An asparagine on a helix of the target, a NUDIX hydrolase from Actinomycetes, sits at the heart of the site, touched by both CDR1 and CDR3 of the starting nanobody. Beside it lie a loop, another helix and several strands. Every complex described here is a computer model, and every binding outcome is a prediction drawn from such models.

The target sequence is: MKTCDNTSVGIVITDHQGRYLMFDRATFPPGTAPAAGHIDDHGTAEDAGRAEVEEELGLTVTGLTHVTGGWRDNPCRRLPGARSTGHCHEWTVYRAIVTGDLTPSAHETKNVRWITPDALQELADRTVAYAQGRIADAEFEAAPGIERVWMQWLANIAAFNTSPDDLRRVDQLTR

The starting nanobody sequence is: EVQLVESGGGLVQAGGSLRLSCVASGISASTLNVAWYRQPPGNERDWVATIAILGTRYADSVKGRFTVSRDNAKNTLYLQMNSLEPEDTATYYCWDIERDIWGQGTLVTVSS

Modelled complex:
């Protein structure tokens, strides 16, 4: 198991219809998310982003735009790194345009799909409901919403809307 | 230091229009992800609309009447409000989503 390098790159893939290519994570933490990963030895954040899209989805990036980012405490499955408390990451999030045939990694992804804005809003609402205490732990584990850290990044780019207070509640989740 | 300043509020008759401005300083408006909120008198803040680098969204209550835009040359984000109703009376705020920074607000009063 690799050591956490306290970095993350996130890749939001969109189409011309305003849909988002996302999947249910097969790894920890669970939830629906876009492609993401550590920079590791891929070079720049852009290089890592292109590599993650190829590794997780089998697609080639043809356009890449920085859209959001920042420092977040978020769990990951790696060993603690030099900034080891609570697994924290400096995120760089890109919007990508892609080409090629989708060949998802079964190791990392389940249920890869194009999600409409309305469907994404429903997933966000589910995560908010859980953060508000309206969904029990076992019920949420059986059908998670959007992965915790991605709630902030997707809200930043207007993929869905939720209140500032609810975003803070979600950020405070320990799961 | 990033700051947001709203302006353009005032008194308007029902059916009228106003354009609110949110002027950014300390950061380029072209990189901002901003939500407009409004707080009716004696009530909590309600979401109105969001303009982000990749898209826009609107609350159902304002769809078709309100439009968000940005003018990068003026470092300004706009909320164009048409077909105003008395229920639109509120203090309107712009919010930098990423930095959790609010403007001071601008009051819109819609009279019947």
């Amino acid at each position: 198991m690799k050591t956490c390098d306290n970095t993350s790159v996130g890749i939001v893939i969109t189409d011309h219809q305003g849909r988002y290519l996302m999947f249910d994570r097969a790894t920890f933490p669970p939830g629906t998310a876009p492609a993401a990963g550590h920079i590791d030895d891929h070079g720049t954040a852009e290089d890592a982003g292109r590599a993650e899209v190829e590794e997780e989805l089998g697609l080639t990036v043809t356009g890449l735009t920085h859209v959001t980012g920042g420092w977040r405490d978020n769990p990951c499955r790696r060993l603690p790194g030099a900034r080891s408390t609570g697994h924290c990451h400096e995120w760089t999030v890109y919007r990508a345009i892609v080409t090629g045939d989708l060949t998802p990694s079964a190791h990392e992804t389940k249920n890869v799909r194009w999600i409409t804005p309305d469907a994404l809003q429903e997933l966000a609402d589910r995560t908010v409901a859980y953060a508000q205490g309206r969904i029990a732990d076992a019920e949420f584990e059986a059908a998670p919403g959007i992965e915790r850290v991605w709630m902030q990044w997707l809200a930043n780019i207007a993929a869905f809307n939720t209140s500032p207070d609810d975003l803070r509640r979600v950020d405070q989740l320990t799961r | 230091e990033v700051q947001l300043v709203e302006s353009g509020g005032g008194l308007v008759q029902a059916g009228g229009s106003l354009r609110l401005s949110c002027v950014a300083s300390g950061i380029s408006a072209s990189t901002l992800n901003v939500a407009w909120y409004r707080q009716p008198p004696g009530n909590e803040r309600d979401w109105v609309a969001t303009i982000a680098i990749l898209g826009t969204r609107y609350a159902d209550s304002v769809k078709g009447r309100f439009t968000v835009s940005r003018d990068n040359a003026k470092n300004t984000l706009y909320l164009q409000m048409n077909s105003l109703e008395p229920e639109d009376t509120a203090t309107y705020y712009c919010w930098d989503i990423e930095r959790d920074i609010w403007g001071q607000g601008t009051l819109v009063t819609v009279s019947s």

Residues are numbered sequentially along each chain, without an antibody numbering scheme. That central asparagine is the target's Asn156. Substitutions are always in the binder, and the partners named for them belong to the target.

The first trial is T50V+E98Q. In CDR2, Thr50 rests against Ala158; in CDR3, Glu98 hydrogen-bonds to Thr68 and lies against Asn156. For this variant, predicted affinity declines, and no reliable complex emerges. Both substitutions roughly preserve size, so polarity may matter at one position or both.

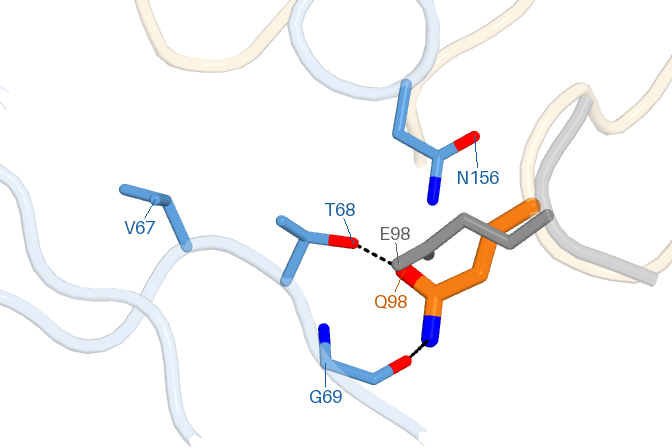
E98Q near the target's Thr68 and Asn156, with the old side chain gray, the new one orange and target residues blue. These views use one predicted model apiece and draw its polar contacts as dashes; the description keeps to bonds found in a majority of the models.

Next comes N33P+R57K. Asn33, in CDR1, hydrogen-bonds to the backbone of Asn156, while Arg57, in CDR2, bonds to Gln121 and covers Ala158 and Phe160. Relative to the starting design, modelled binding deteriorates, leaving the placement uncertain. Proline cannot donate a hydrogen bond and lysine has less reach than arginine; either could contribute.

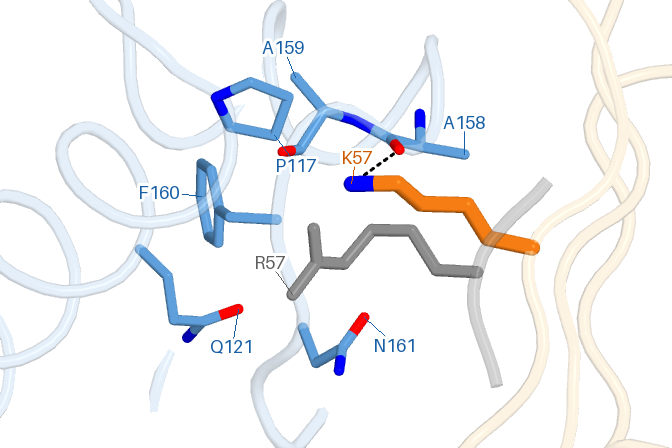
R57K beside the target's Gln121, Ala158 and Phe160.

A52K+D100F changes Ala52 of CDR2, which nestles against Ile157 and Ala158, and Asp100 of CDR3, which forms a salt bridge with Arg168. The variant's expected affinity sinks far below that of the best design so far. Without a dependable model, crowding at position 52 cannot be distinguished from loss of the charge pair.

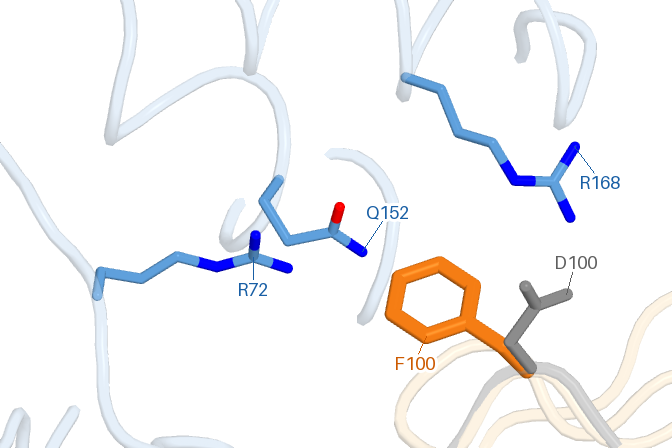
D100F, laid onto the earlier pose, near the target's Gln152 and Arg168.

N33S+A52F alters the hydrogen bond donor to Asn156 and the methyl group facing Ile157 and Ala158. Predicted affinity declines steeply, with no convincing docking. A phenyl ring may not fit where alanine does, although the two substitutions are not separated here.

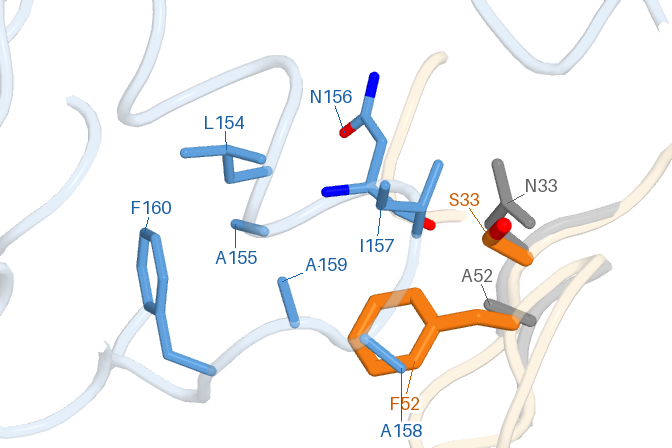
N33S+A52F, laid onto the earlier pose, along the target's Asn156, Ile157 and Ala158.

A52K alone tests the same contact with Ile157 and Ala158. Modelled binding deteriorates sharply, and the binder finds no settled position. Lysine here suffices for a large loss, so the earlier pairing says little about Phe100. The likely reason is lack of room.

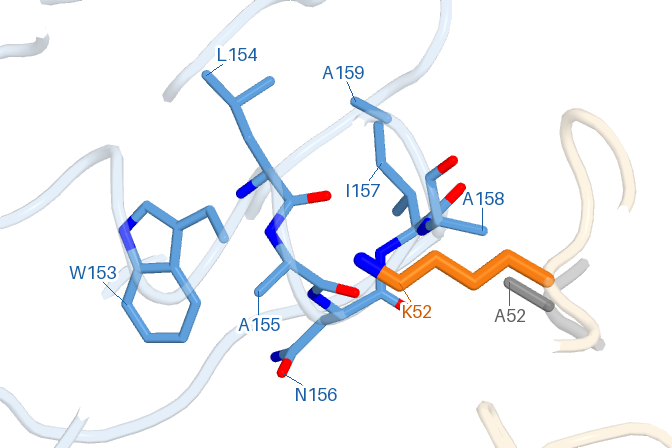
A52K, laid onto the earlier pose, beside the target's Ile157 and Ala158.

S30E+E98M changes Ser30, a CDR1 residue with no lasting target contact, and Glu98, the partner of Thr68. Expected affinity falls well below the best design so far, and the complex is unresolved. Methionine is poorly suited to hydrogen bonding among these polar groups, but the new charge at position 30 may also matter.

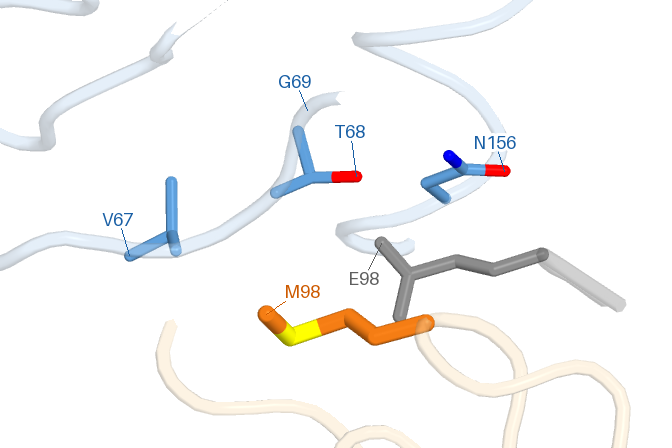
E98M near the target's Thr68, Gly69 and Asn156.

In L54Y+I97W, the CDR2 residue Leu54 starts against the target's Val67, Arg95 and Ile157, while Ile97 of CDR3 only grazes Gln152, Ala155 and Asn156. For this variant, predicted affinity drops steeply. No trustworthy arrangement appears, perhaps because one or both rings are too bulky.

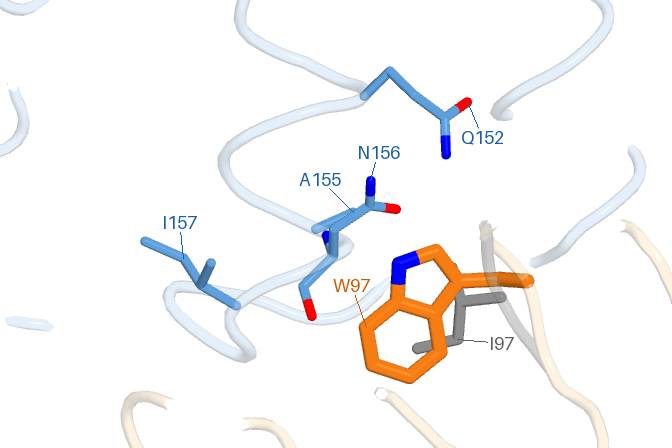
I97W, laid onto the earlier pose, beside the target's Gln152, Ala155 and Asn156.

R57E+E98L replaces the residues that hydrogen-bond to Gln121 and Thr68. Modelled binding deteriorates greatly, and the contacts cannot be read with confidence. Reversing the charge at 57 or placing a hydrocarbon in the polar surroundings of 98 could account for this.

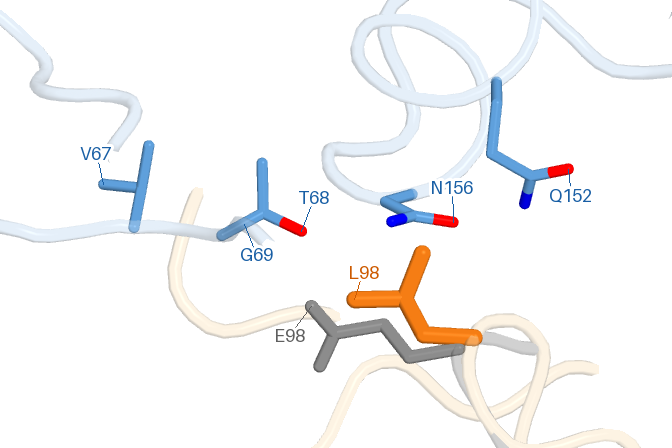
E98L, laid onto the earlier pose, near the target's Thr68 and Asn156.

N33T+E98N changes two residues touching Asn156: Asn33, bonded to its backbone, and Glu98, which also bonds to Thr68. The variant's expected affinity rises above the best design so far, and both substitutions are carried forward. Thr33 keeps the backbone bond. Asn98 gives up Thr68 but hydrogen-bonds to Asn156 and the backbone of Gly69, while its own backbone bonds to Arg72. Elsewhere, the backbone of the binder's Ile97 gains a bond to Gln152, and Ala52 loses touch with Ala158. A short amide that both donates and accepts plausibly ties helix and strand together, though Thr33 may share the credit.

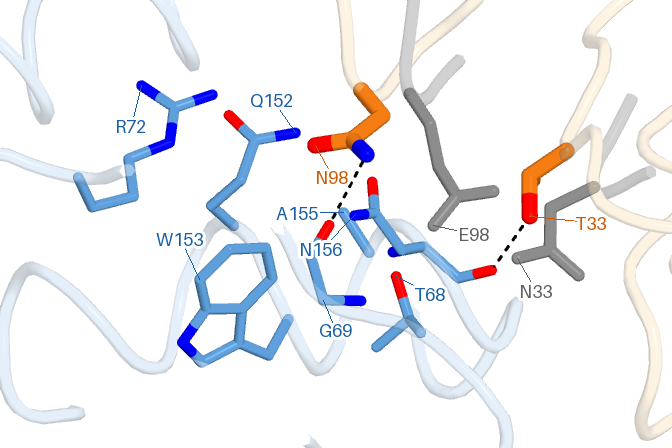
N33T+E98N among the target's Gly69, Arg72, Gln152 and Asn156.

L54W+W95F enlarges Leu54, which meets the target's Val67, Arg95 and Ile157, and shrinks the binder's Trp95, a CDR3 residue lying on Pro164. Predicted affinity declines heavily, without a credible complex. As with tyrosine, a large ring at 54 may be hard to accommodate, but neither has been tested alone.

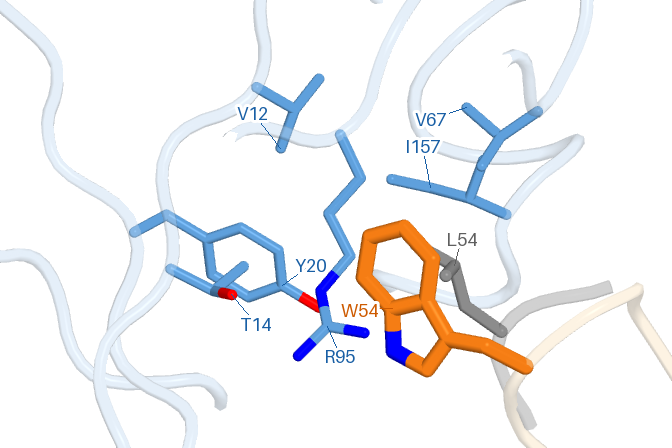
L54W near the target's Tyr20, Val67, Arg95 and Ile157.

R57W+W95L replaces the arginine lying over Ala158 and Phe160 and the tryptophan on Pro164. Modelled binding deteriorates sharply, and the orientation becomes uncertain. Proline stacks well against aromatic rings, which leucine lacks; a rigid indole at 57 could also be responsible.

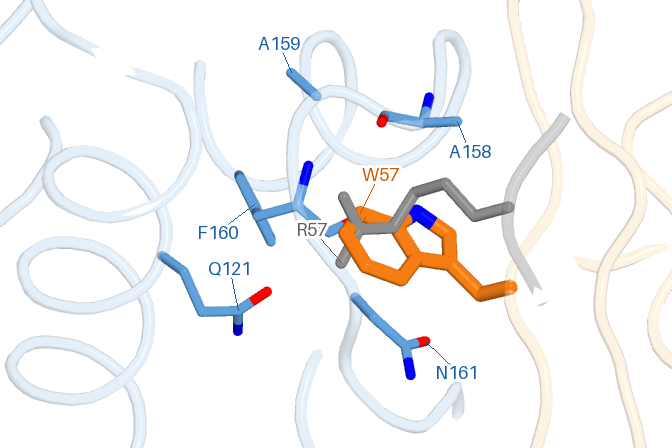
R57W beside the target's Gln121, Ala158 and Phe160.

L54N alone puts a polar amide in place of the leucine touching the target's Val67, Arg95 and Ile157. Expected affinity sinks far below the best design so far, with no stable placement. In this version of the binder, leucine's hydrophobic contact appears important.

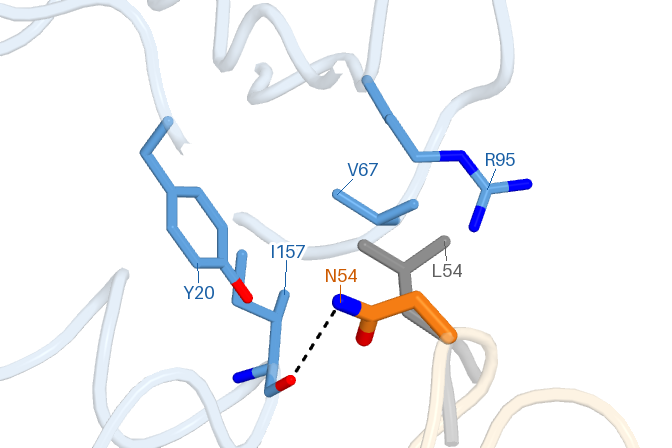
L54N among the target's Val67, Arg95 and Ile157.

W95Y+N98T changes the ring on Pro164 and the asparagine linking Gly69, Arg72 and Asn156. For this variant, predicted affinity holds about steady, and neither substitution is kept. Tyr95 still lies on Pro164, but Thr98 merely brushes Gln152 and Asn156. The contacts do not explain why losing those hydrogen bonds costs so little.

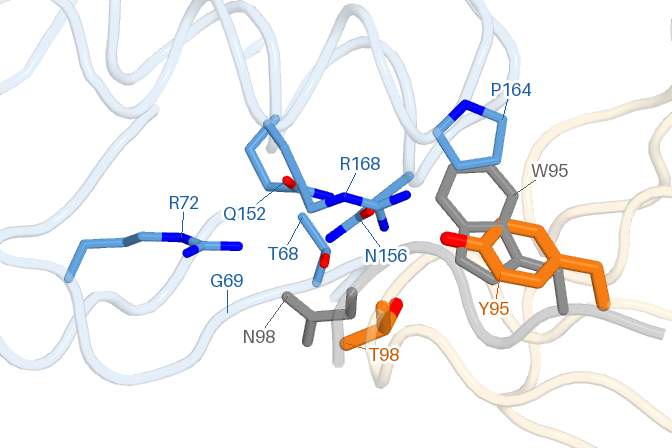
W95Y+N98T with the target's Gly69, Arg72, Asn156 and Pro164.

G55N+D100F changes Gly55 of CDR2, which scarcely reaches Ala158, and Asp100, the salt-bridge partner of Arg168. Relative to the best design so far, modelled binding improves, and both are carried forward. Asn55 hydrogen-bonds to Tyr20 and the backbone of Ile157, and rests on Ala158. Phe100 lies against Leu167 and Arg168, whose long side chain offers surface to a ring. New polar bonds, new packing or both may outweigh the lost salt bridge.

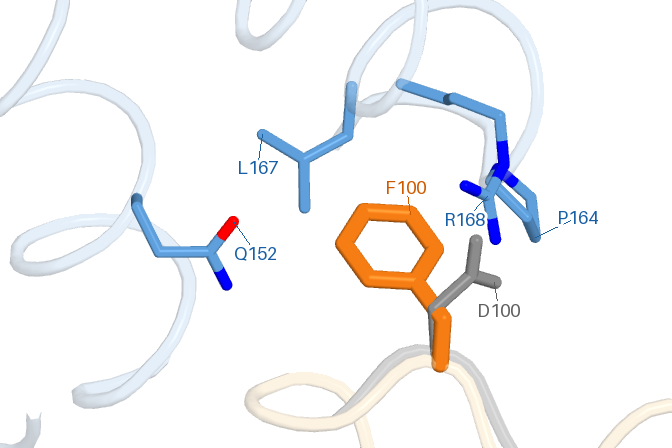
D100F beside the target's Pro164, Leu167 and Arg168.

T33S removes a methyl group from the threonine that touches Asn156 and bonds to its backbone. Expected affinity rises above the best design so far, and Ser33 is kept. Its contacts are the same, so they do not explain the gain; perhaps the unbranched side chain positions its hydroxyl more easily. This also points to Phe52 as the likelier liability in N33S+A52F.

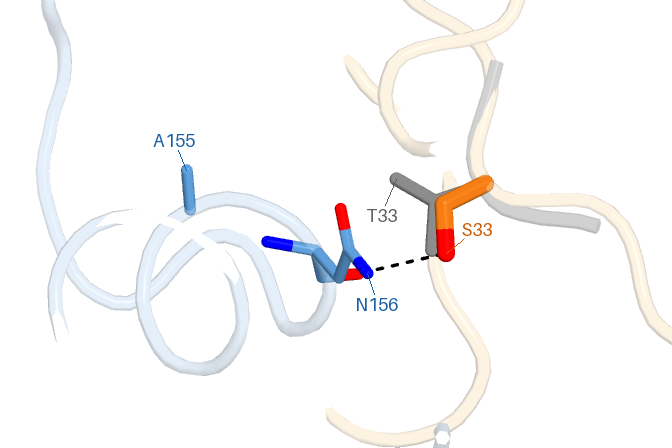
T33S next to the target's Ala155 and Asn156.

L54N+R57K acts on Leu54, now touching the target's Arg95 and Ile157, and Arg57, now lying on Ala158 and Phe160. Predicted affinity holds roughly steady, and the pair is not adopted. The interface rearranges: Asn54 meets Thr65 and bonds to the backbone of His66, Lys57 bonds to the backbone of Ala158, and the binder's Ile53 forms a backbone-to-backbone bond with Val67. Ser33 switches its bond from Asn156 to Thr68, while the binder's Trp47 and Ala52 lose their packing on Asn161 and Ile157. These gains and losses may cancel, so the cost of L54N seems to depend on the surrounding sequence.

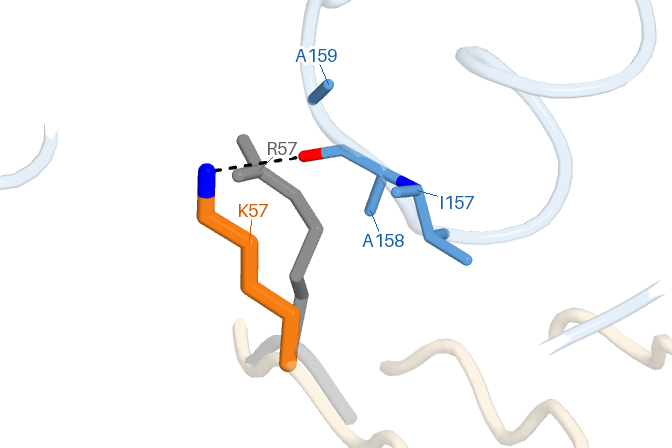
R57K near the target's Ile157, Ala158 and Ala159, with the old binder laid onto the new pose.

A52Q+L54I changes Ala52, resting on Ile157, and Leu54, touching the target's Arg95 and Ile157. Modelled binding deteriorates greatly, leaving no reliable complex. Glutamine probably crowds position 52, as lysine and phenylalanine seem to, although isoleucine's different branching may contribute.

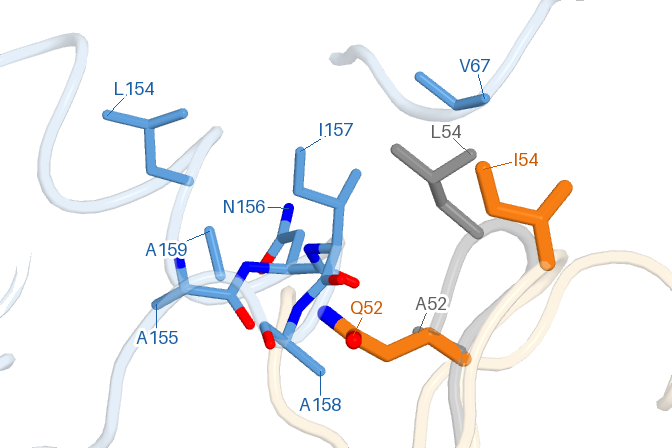
A52Q+L54I, laid onto the earlier pose, near the target's Val67, Ile157 and Ala158.

The best design overall carries N33S+G55N+E98N+D100F. It is predicted to bind far better than the starting nanobody, with a confidently modelled interface.

Its sequence is: EVQLVESGGGLVQAGGSLRLSCVASGISASTLSVAWYRQPPGNERDWVATIAILNTRYADSVKGRFTVSRDNAKNTLYLQMNSLEPEDTATYYCWDINRFIWGQGTLVTVSS

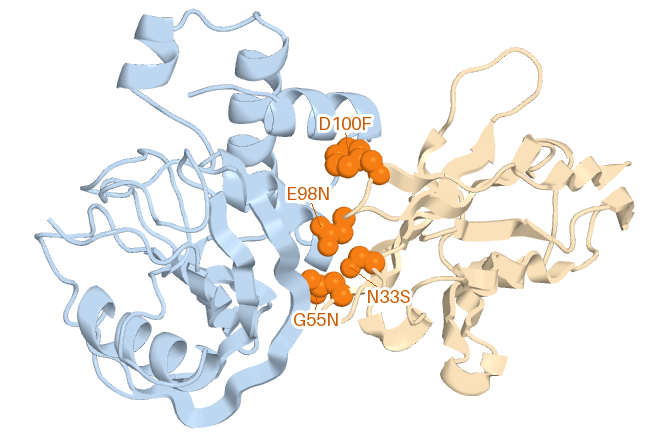
The final complex, with the target pale blue, the binder pale orange and side chains that differ from the start as orange spheres.

For this target, the predictions favor small polar side chains around Asn156 and Ile157: serine at binder position 33, and asparagine at 55 and 98, each bonding to target backbone, though threonine at 98 is tolerated alongside Tyr95. They favor aromatic cover for the helix bearing Pro164, with the binder's Tyr37, Trp95 and Trp102 on the proline and Phe100 against Leu167 and Arg168, where a salt bridge is dispensable. In CDR2, they favor alanine at 52 and leucine at 54 against Ile157, with arginine at 57 over Ala158 and Phe160. Larger side chains at 52 are the clearest thing to avoid. Aromatic rings at 54, tryptophan at 57 or 97, and hydrophobic residues at 98 also accompany large predicted losses, but only in pairs, so those warnings are less certain.